Fitting a minibinder to a single-stranded DNA-binding protein

The site on this target, the single-stranded DNA-binding protein of Paeniclostridium sordellii, posed a problem of mixed chemistry. Its strands and loops displayed tryptophans and small hydrophobic side chains among both acidic and basic ones, so a binder had to cover greasy patches while accommodating charges of either sign. All structures and binding outcomes here came from computation, and none was measured in an experiment.

The target sequence: MNLIILIGRISNEFNLKYLPGTGTPVGEFDIAVNRKSTSKENQKTDFFTIQIWGKYAEVLSEKLTKGRLVSVKGYVQIDKWKDENNNTYSKFKVISKDVKSLDYISSN

The starting binder, a helical protein of 78 residues: SRREREARRDLLDFLRMVSNPAQLREVFRGYLPYMARRPSLLRFLYAQARRVRDQGPPQYRAVAEEALREVARALAAN

Here is the predicted structure of the unmutated complex.
């Protein structure tokens, strides 16, 4: 099982693009997730890039705005490898098909 | 041109965003018809496929090699 659940606030504008040929929509946005902290001076925030493939990305691009509180359910993909010059690479992705606004939505 | 710069930027963004070989194949196959008609873009596509083959995740190597063969064929046809 590979499941991640995040609650946080959208920290940038939704980036929507379309693949040429197929027209498949692909979307990305960042969320800010605050860590539990014993004091404000030690408040830490983690930023996650959320990637959405398919028509759902279009739906989200019209509804999600910077600052909105959302829940994200998805999965994590971690790729680690070395190139032919022995340089080490690591890539972390959160891929989602389920993003819900937790704020009351007052505009269309 | 501005359209060429946008096409290069968008290709790089999609290459960063792919998460499996099928998506990577979709990206290369989607761009090939558009880029094949402009030699500078076709050479750029070739360079990106080489980078994925040589510096990308191993699971992408076969798709990158397919793309290299297709782009080379298009370059030779021009």
């Amino acid at each position: 099982m590979n499941l991640i659940i995040l609650i946080g606030r959208i920290s940038n504008e939704f980036n929507l693009k379309y693949l040429p040929g197929t027209g498949t929509p692909v979307g990305e946005f960042d969320i800010a997730v605050n860590r539990k902290s014993t004091s404000k001076e030690n408040q830490k925030t983690d930023f996650f890039t959320i990637q959405i493939w398919g028509k759902y990305a279009e739906v989200l691009s019209e509804k999600l705005t910077k600052g909105r509180l959302v829940s994200v359910k998805g999965y994590v993909q971690i790729d680690k490898w070395k190139d032919e010059n022995n340089n080490t690479y690591s890539k972390f992705k959160v891929i989602s098909k389920d993003v819900k606004s937790l704020d009351y939505i007052s505009s269309n | 041109s501005r359209r060429e710069r946008e096409a290069r930027r968008d290709l790089l963004d999609f290459l960063r965003m792919v998460s499996n070989p099928a998506q990577l194949r979709e990206v290369f196959r989607g761009y090939l018809p558009y880029m094949a008609r402009r030699p500078s873009l076709l050479r750029f596509l070739y360079a990106q496929a080489r980078r994925v083959r040589d510096q990308g995740p191993p699971q992408y190597r076969a798709v990158a090699e397919e793309a290299l063969r297709e782009v080379a064929r298009a370059l030779a046809a021009n």

Each variant carried one binder mutation and was compared with the parent sequence, meaning the best design up to that point.

1. Q23D changed the binder's Gln23, which rested against the target's Trp53 from helix 2. For this variant, the predicted affinity declined sharply. Asp23 still touched Trp53, but the binder's Met17 lost its packing against the target's Gln51. A short, charged side chain was probably a poor neighbor for the indole ring, since covering a carboxylate strips away its water.

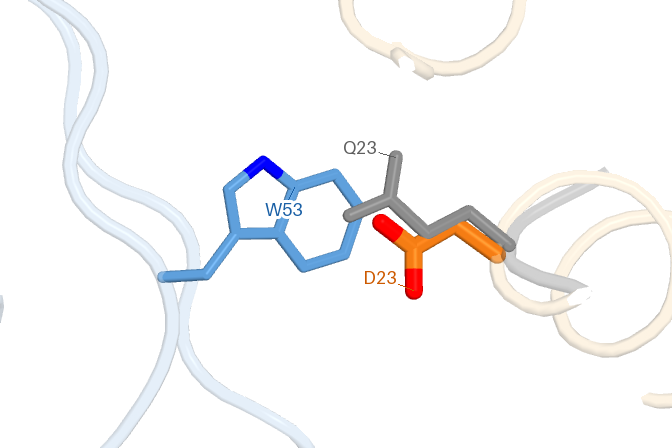
Q23D beside the target's Trp53, with the old side chain in gray, the new one in orange and target residues in blue. Dashes in these pictures mark polar contacts in a single prediction; a bond that most other predictions lack is treated as absent in the text.

2. R16P replaced an arginine in helix 1 that formed a salt bridge with the target's Glu28 and a backbone hydrogen bond with its Lys93. Introducing it lowered the predicted affinity. Pro16 kept the backbone bond but could not form the salt bridge. That loss was a likely cause, and proline may also have strained the helix.

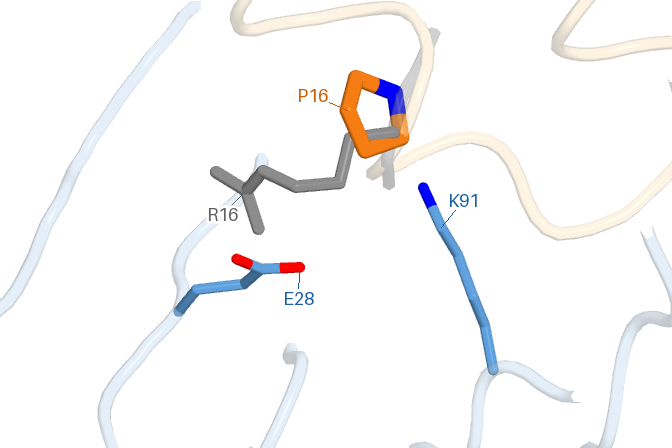
R16P with the target's Glu28 and Lys91.

3. Q23A cut the glutamine beside the target's Trp53 down to a methyl group. The short version: predicted binding was worse. Ala23 still reached the ring, but the binder's Met17 again parted from the target's Gln51. Alanine is neutral, so charge alone could not explain both results at this position; glutamine's length or amide probably mattered.

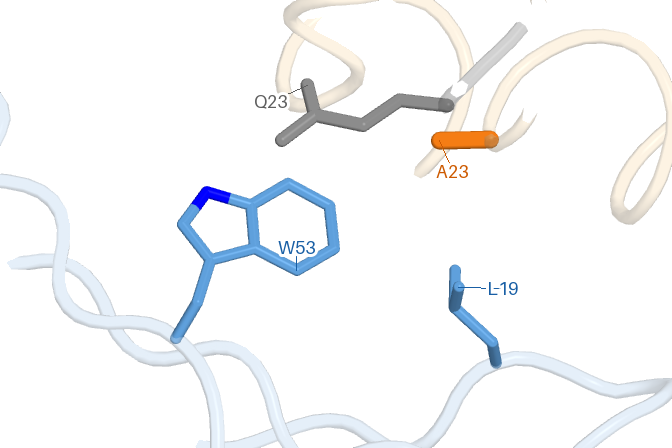
Q23A with the target's Leu19 and Trp53.

4. M17I altered a helix 1 methionine that lay across the target's Val26, Glu28 and Gln51, with backbone hydrogen bonds to Gln51 and Lys93. Predicted binding worsened. Ile17 kept that packing and added the target's Trp53, but lost the backbone bond to Gln51. Its stiff, branched side chain may have fitted the strands less comfortably than flexible methionine.

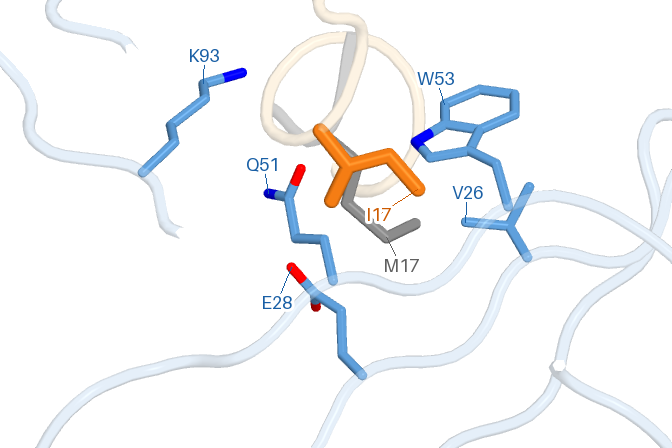
M17I among the target's Val26, Glu28, Gln51, Trp53 and Lys93.

5. D10R reversed the charge of a helix 1 aspartate that formed a salt bridge with the target's Lys17. The binder's modelled hold on the target was stronger. Arg10 itself found no stable partner, while the binder's Arg51 and Val52 settled against the target's Trp81 and backbone bonds rearranged. The local contacts did not explain the gain, which may have reflected a shift in how the binder sat. D10R was carried forward.

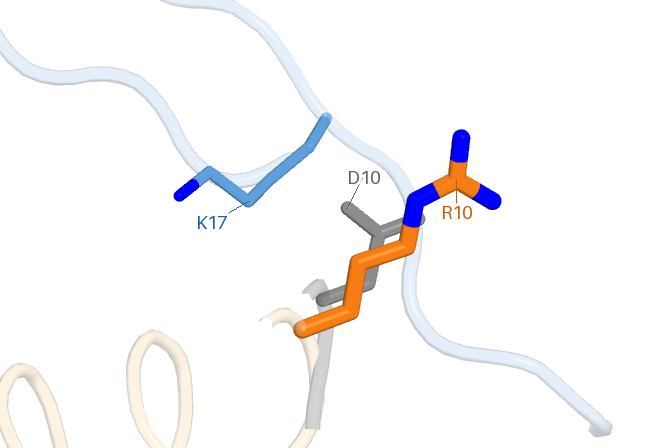
D10R near the target's Lys17.

6. Y60H changed a helix 4 tyrosine that only grazed the target's Gln77 and Asp79. The predicted affinity fell steeply. His60 made no lasting target contact, and the binder's Arg51 and Val52 came away from the target's Trp81. Given how little of the target it touched, tyrosine may have been supporting this end of the binder's own fold.

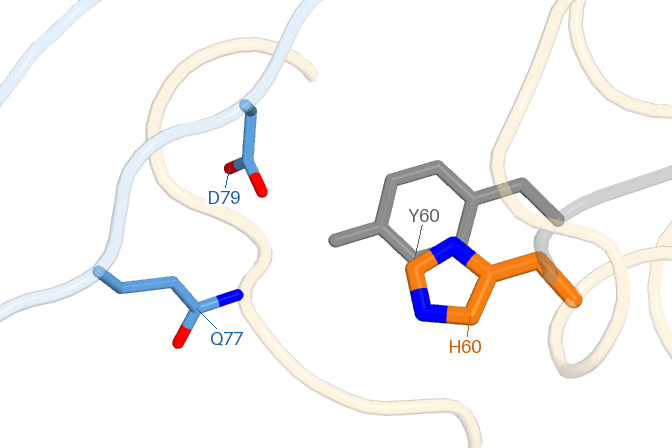
Y60H near the target's Gln77 and Asp79.

7. Y34L replaced a helix 2 tyrosine that had no persistent contact with the target. Introducing it raised the predicted affinity. Leu34 nestled against the target's Pro20, which the binder's Tyr31 also touched. A compact aliphatic side chain probably suited this exposed nonpolar ring better than a long phenol. Y34L joined D10R in the parent sequence.

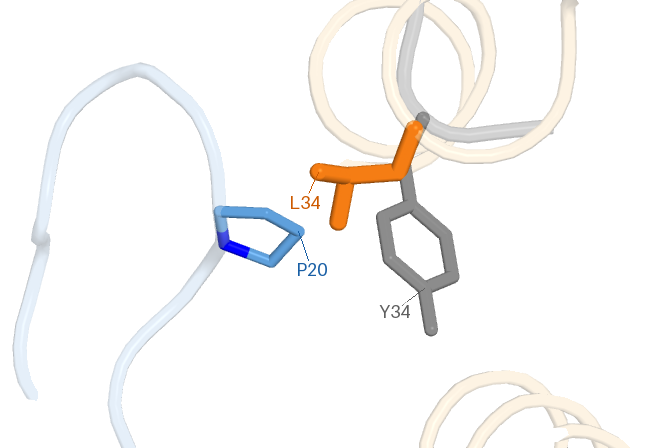
Y34L beside the target's Pro20.

8. R16M removed the charge from the binder's Arg16, which paired with the target's Glu28, lay near its Lys17 and bonded to Lys93 through the backbone. In short, binding was predicted to be worse. Met16 kept only the backbone bond. Because methionine is comfortable in helices, the lost salt bridge became the simplest explanation for both mutations at this position.

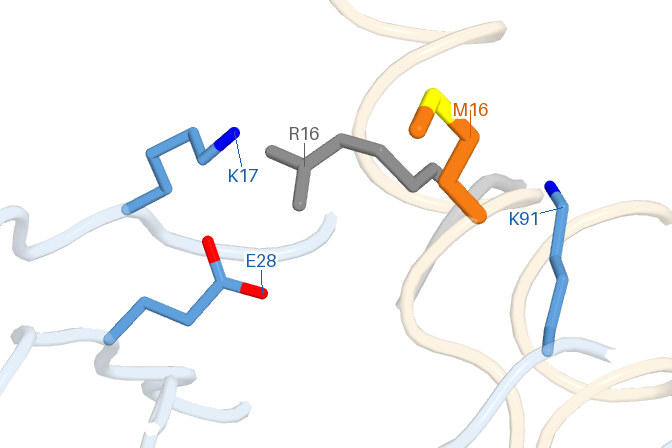
R16M with the target's Lys17, Glu28 and Lys91.

9. Q23A returned, now on the D10R+Y34L parent sequence, where Gln23 still leaned on the target's Trp53. Predicted binding worsened greatly. Ala23 stayed in touch with the ring, yet the binder's Met17 once more lost the target's Gln51. That recurring loss suggested that glutamine helped seat the neighboring part of the interface.

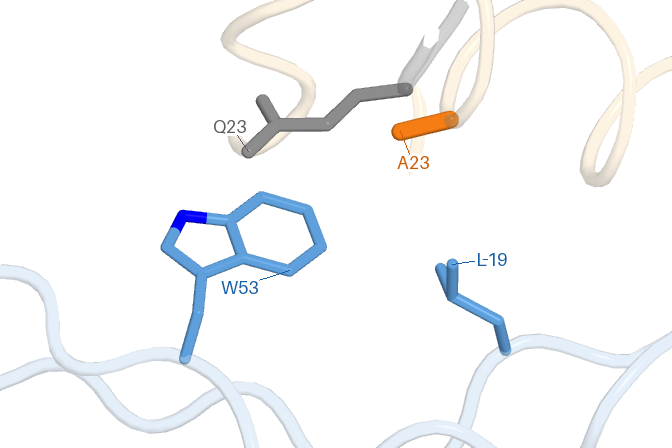
Q23A in the D10R+Y34L binder, with the target's Leu19 and Trp53.

10. Y31V swapped the helix 2 tyrosine lying against the target's Pro20 for a small, branched residue. The binder's computed hold was much weaker. Val31 still met Pro20, although the binder's Met17 slipped from the target's Gln51. Aromatic faces stack well on proline, and valine probably could not supply an equivalent surface.

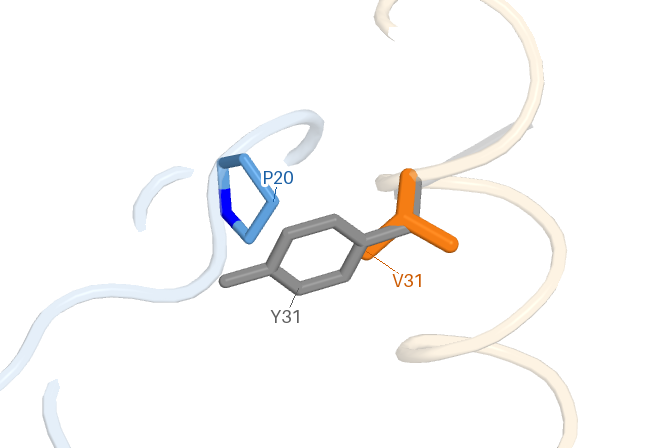
Y31V beside the target's Pro20.

11. P57L changed a binder loop proline that sat against the target's Asp79 and Trp81. The predicted affinity dropped a long way. Leu57 left both residues and touched the target's Lys80 instead. Proline probably offered a ring that suited tryptophan, along with a rigid backbone that shaped the loop between helices 3 and 4.

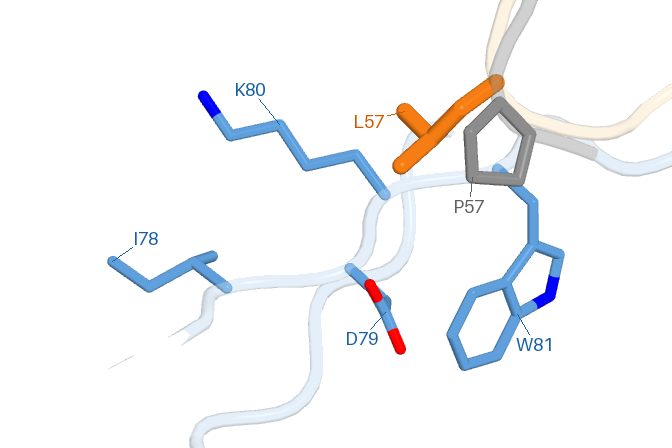
P57L with the target's Ile78, Asp79, Lys80 and Trp81.

12. L34V shortened the binder's leucine next to the target's Pro20. Introducing it left the predicted affinity about the same. Val34 preserved the contact, suggesting that either modest aliphatic side chain could serve here. The parent sequence kept leucine.

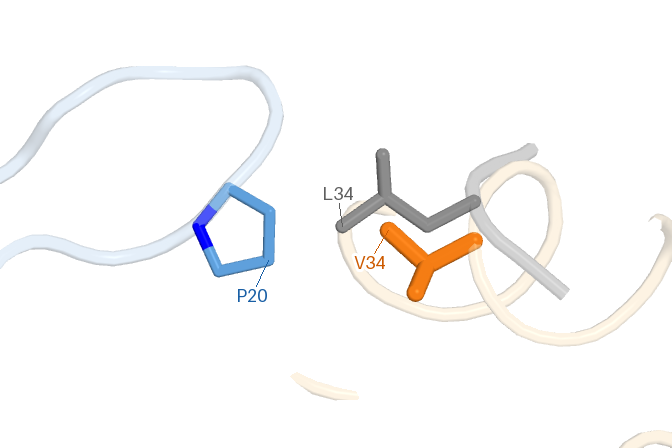
L34V beside the target's Pro20.

13. D13Y replaced a helix 1 aspartate that formed a salt bridge with the target's Lys17. The short version: predicted binding was better. Tyr13 lay against the target's Lys17 and Glu28 and hydrogen bonded to Glu28, while the binder's Arg10 also came into contact with Lys17. Covering lysine's hydrocarbon stem with a ring may have been worth more than an exposed ion pair, and removing an acid near Glu28 may have helped. D13Y was carried forward.

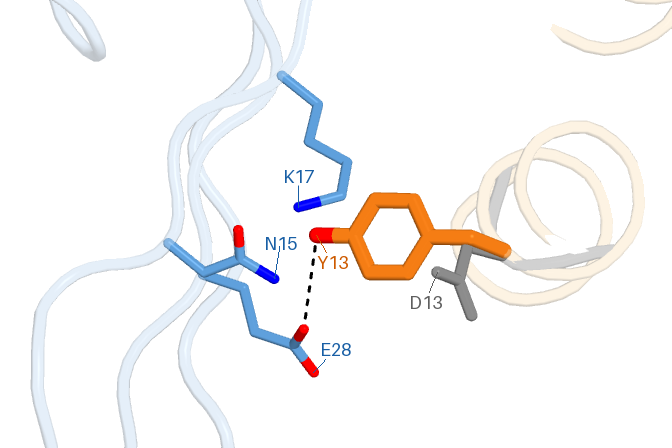
D13Y with the target's Asn15, Lys17 and Glu28.

14. Y31F removed the hydroxyl from the binder's tyrosine beside the target's Pro20. Predicted binding held. Phe31 maintained the contact, and together with the valine result this suggested that the aromatic ring was the useful part. Tyrosine stayed in the parent sequence.

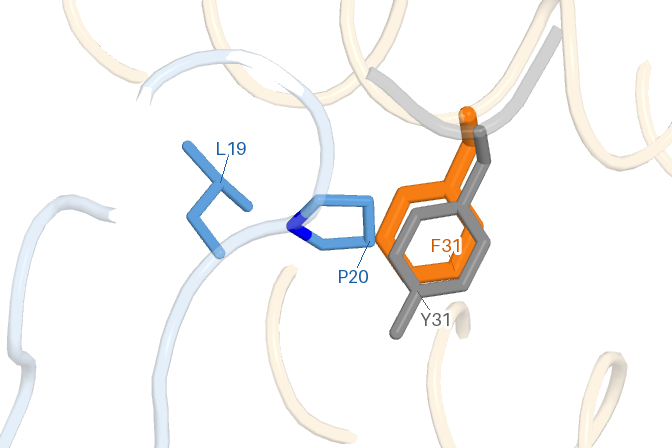
Y31F with the target's Leu19 and Pro20.

15. E26F changed a helix 2 glutamate that touched the target's Leu19 and Thr22 and hydrogen bonded to Thr22 and Thr24. The binder's modelled hold was weaker. Phe26 retained only nonpolar contact with Thr22. The threonines probably needed a hydrogen bond acceptor, which a phenyl ring could not replace.

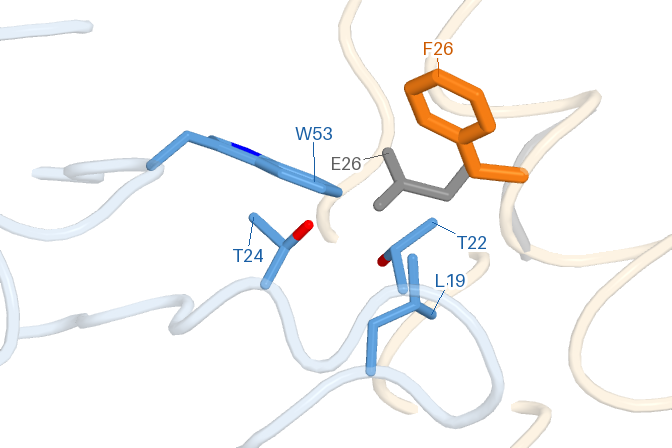
E26F with the target's Leu19, Thr22, Thr24 and Trp53.

16. Q55E put a charge on a helix 3 glutamine that rested against the target's Lys82 and shared a backbone-to-backbone hydrogen bond with it. The predicted affinity held steady. Glu55 kept both interactions and gained no salt bridge. A bond between backbones would be expected to tolerate such a similar side chain. The mutation was not adopted.

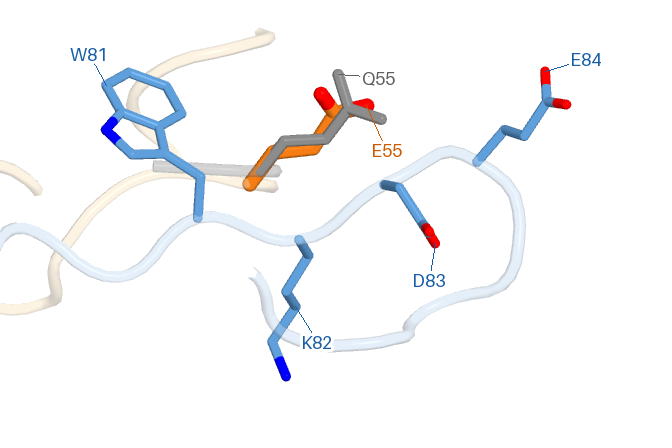
Q55E with the target's Trp81, Lys82, Asp83 and Glu84.

17. Y13H gave a smaller ring to the binder position that lay against the target's Lys17 and Glu28 and hydrogen bonded to Glu28. Introducing it kept the predicted affinity roughly level. His13 touched only Lys17, so tyrosine's bond to Glu28 appeared dispensable. What both residues offered over aspartate was probably a ring without a negative charge. The parent sequence retained tyrosine.

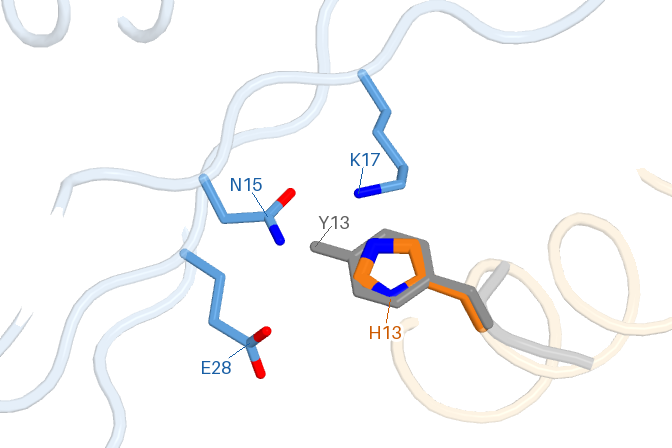
Y13H with the target's Asn15, Lys17 and Glu28.

18. P57L was tried again, on the D10R+D13Y+Y34L parent sequence, where the proline still met the target's Asp79 and Trp81. In brief, predicted binding was worse. Leu57 had no consistent target contact, and the binder's Gln55 lost its packing and backbone bond with the target's Lys82. This supported the idea that proline positioned the surrounding loop.

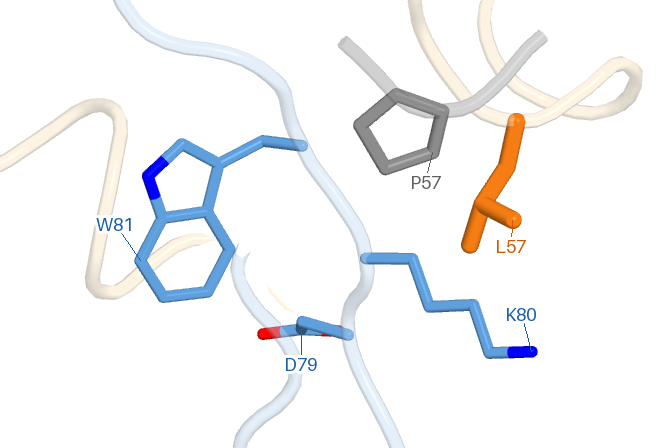
P57L in the D10R+D13Y+Y34L binder, with the target's Asp79, Lys80 and Trp81.

The best design was D10R+D13Y+Y34L, predicted to bind far better than the starting binder, with a confidently modelled interface.

Its sequence: SRREREARRRLLYFLRMVSNPAQLREVFRGYLPLMARRPSLLRFLYAQARRVRDQGPPQYRAVAEEALREVARALAAN

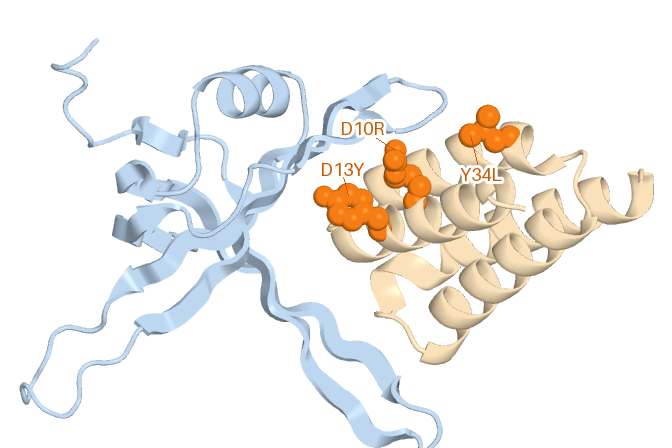
The whole final complex, with the target in pale blue, the binder in pale orange and the side chains that differ from the start as orange spheres.

In helix 1, the predictions favored a ring at binder position 13 against the target's Lys17, arginine at 16 to pair with its Glu28, and flexible methionine at 17 over its Val26, Glu28 and Gln51. Arginine was preferred to aspartate at 10, for reasons that remained unclear. The binder's Phe14 and Ser19 also made substantial contact but were never varied.

In helix 2, they favored glutamine at 23 beside the target's Trp53 and glutamate at 26 for its Thr22 and Thr24. The target's Pro20 was best served by an aromatic residue at 31 and leucine or valine at 34. Near the target's Trp81, the models preferred to keep the binder's Pro57 and Tyr60, while position 55 accepted glutamine or glutamate.

The changes to avoid, by these predictions, were shortening the binder's Gln23, removing the charge at 16, branching at 17, making 26 hydrophobic, losing the ring at 31, and replacing Pro57 or Tyr60. Acids aimed at the target's Lys17 were not worth keeping, whereas the salt bridge to its Glu28 appeared to be.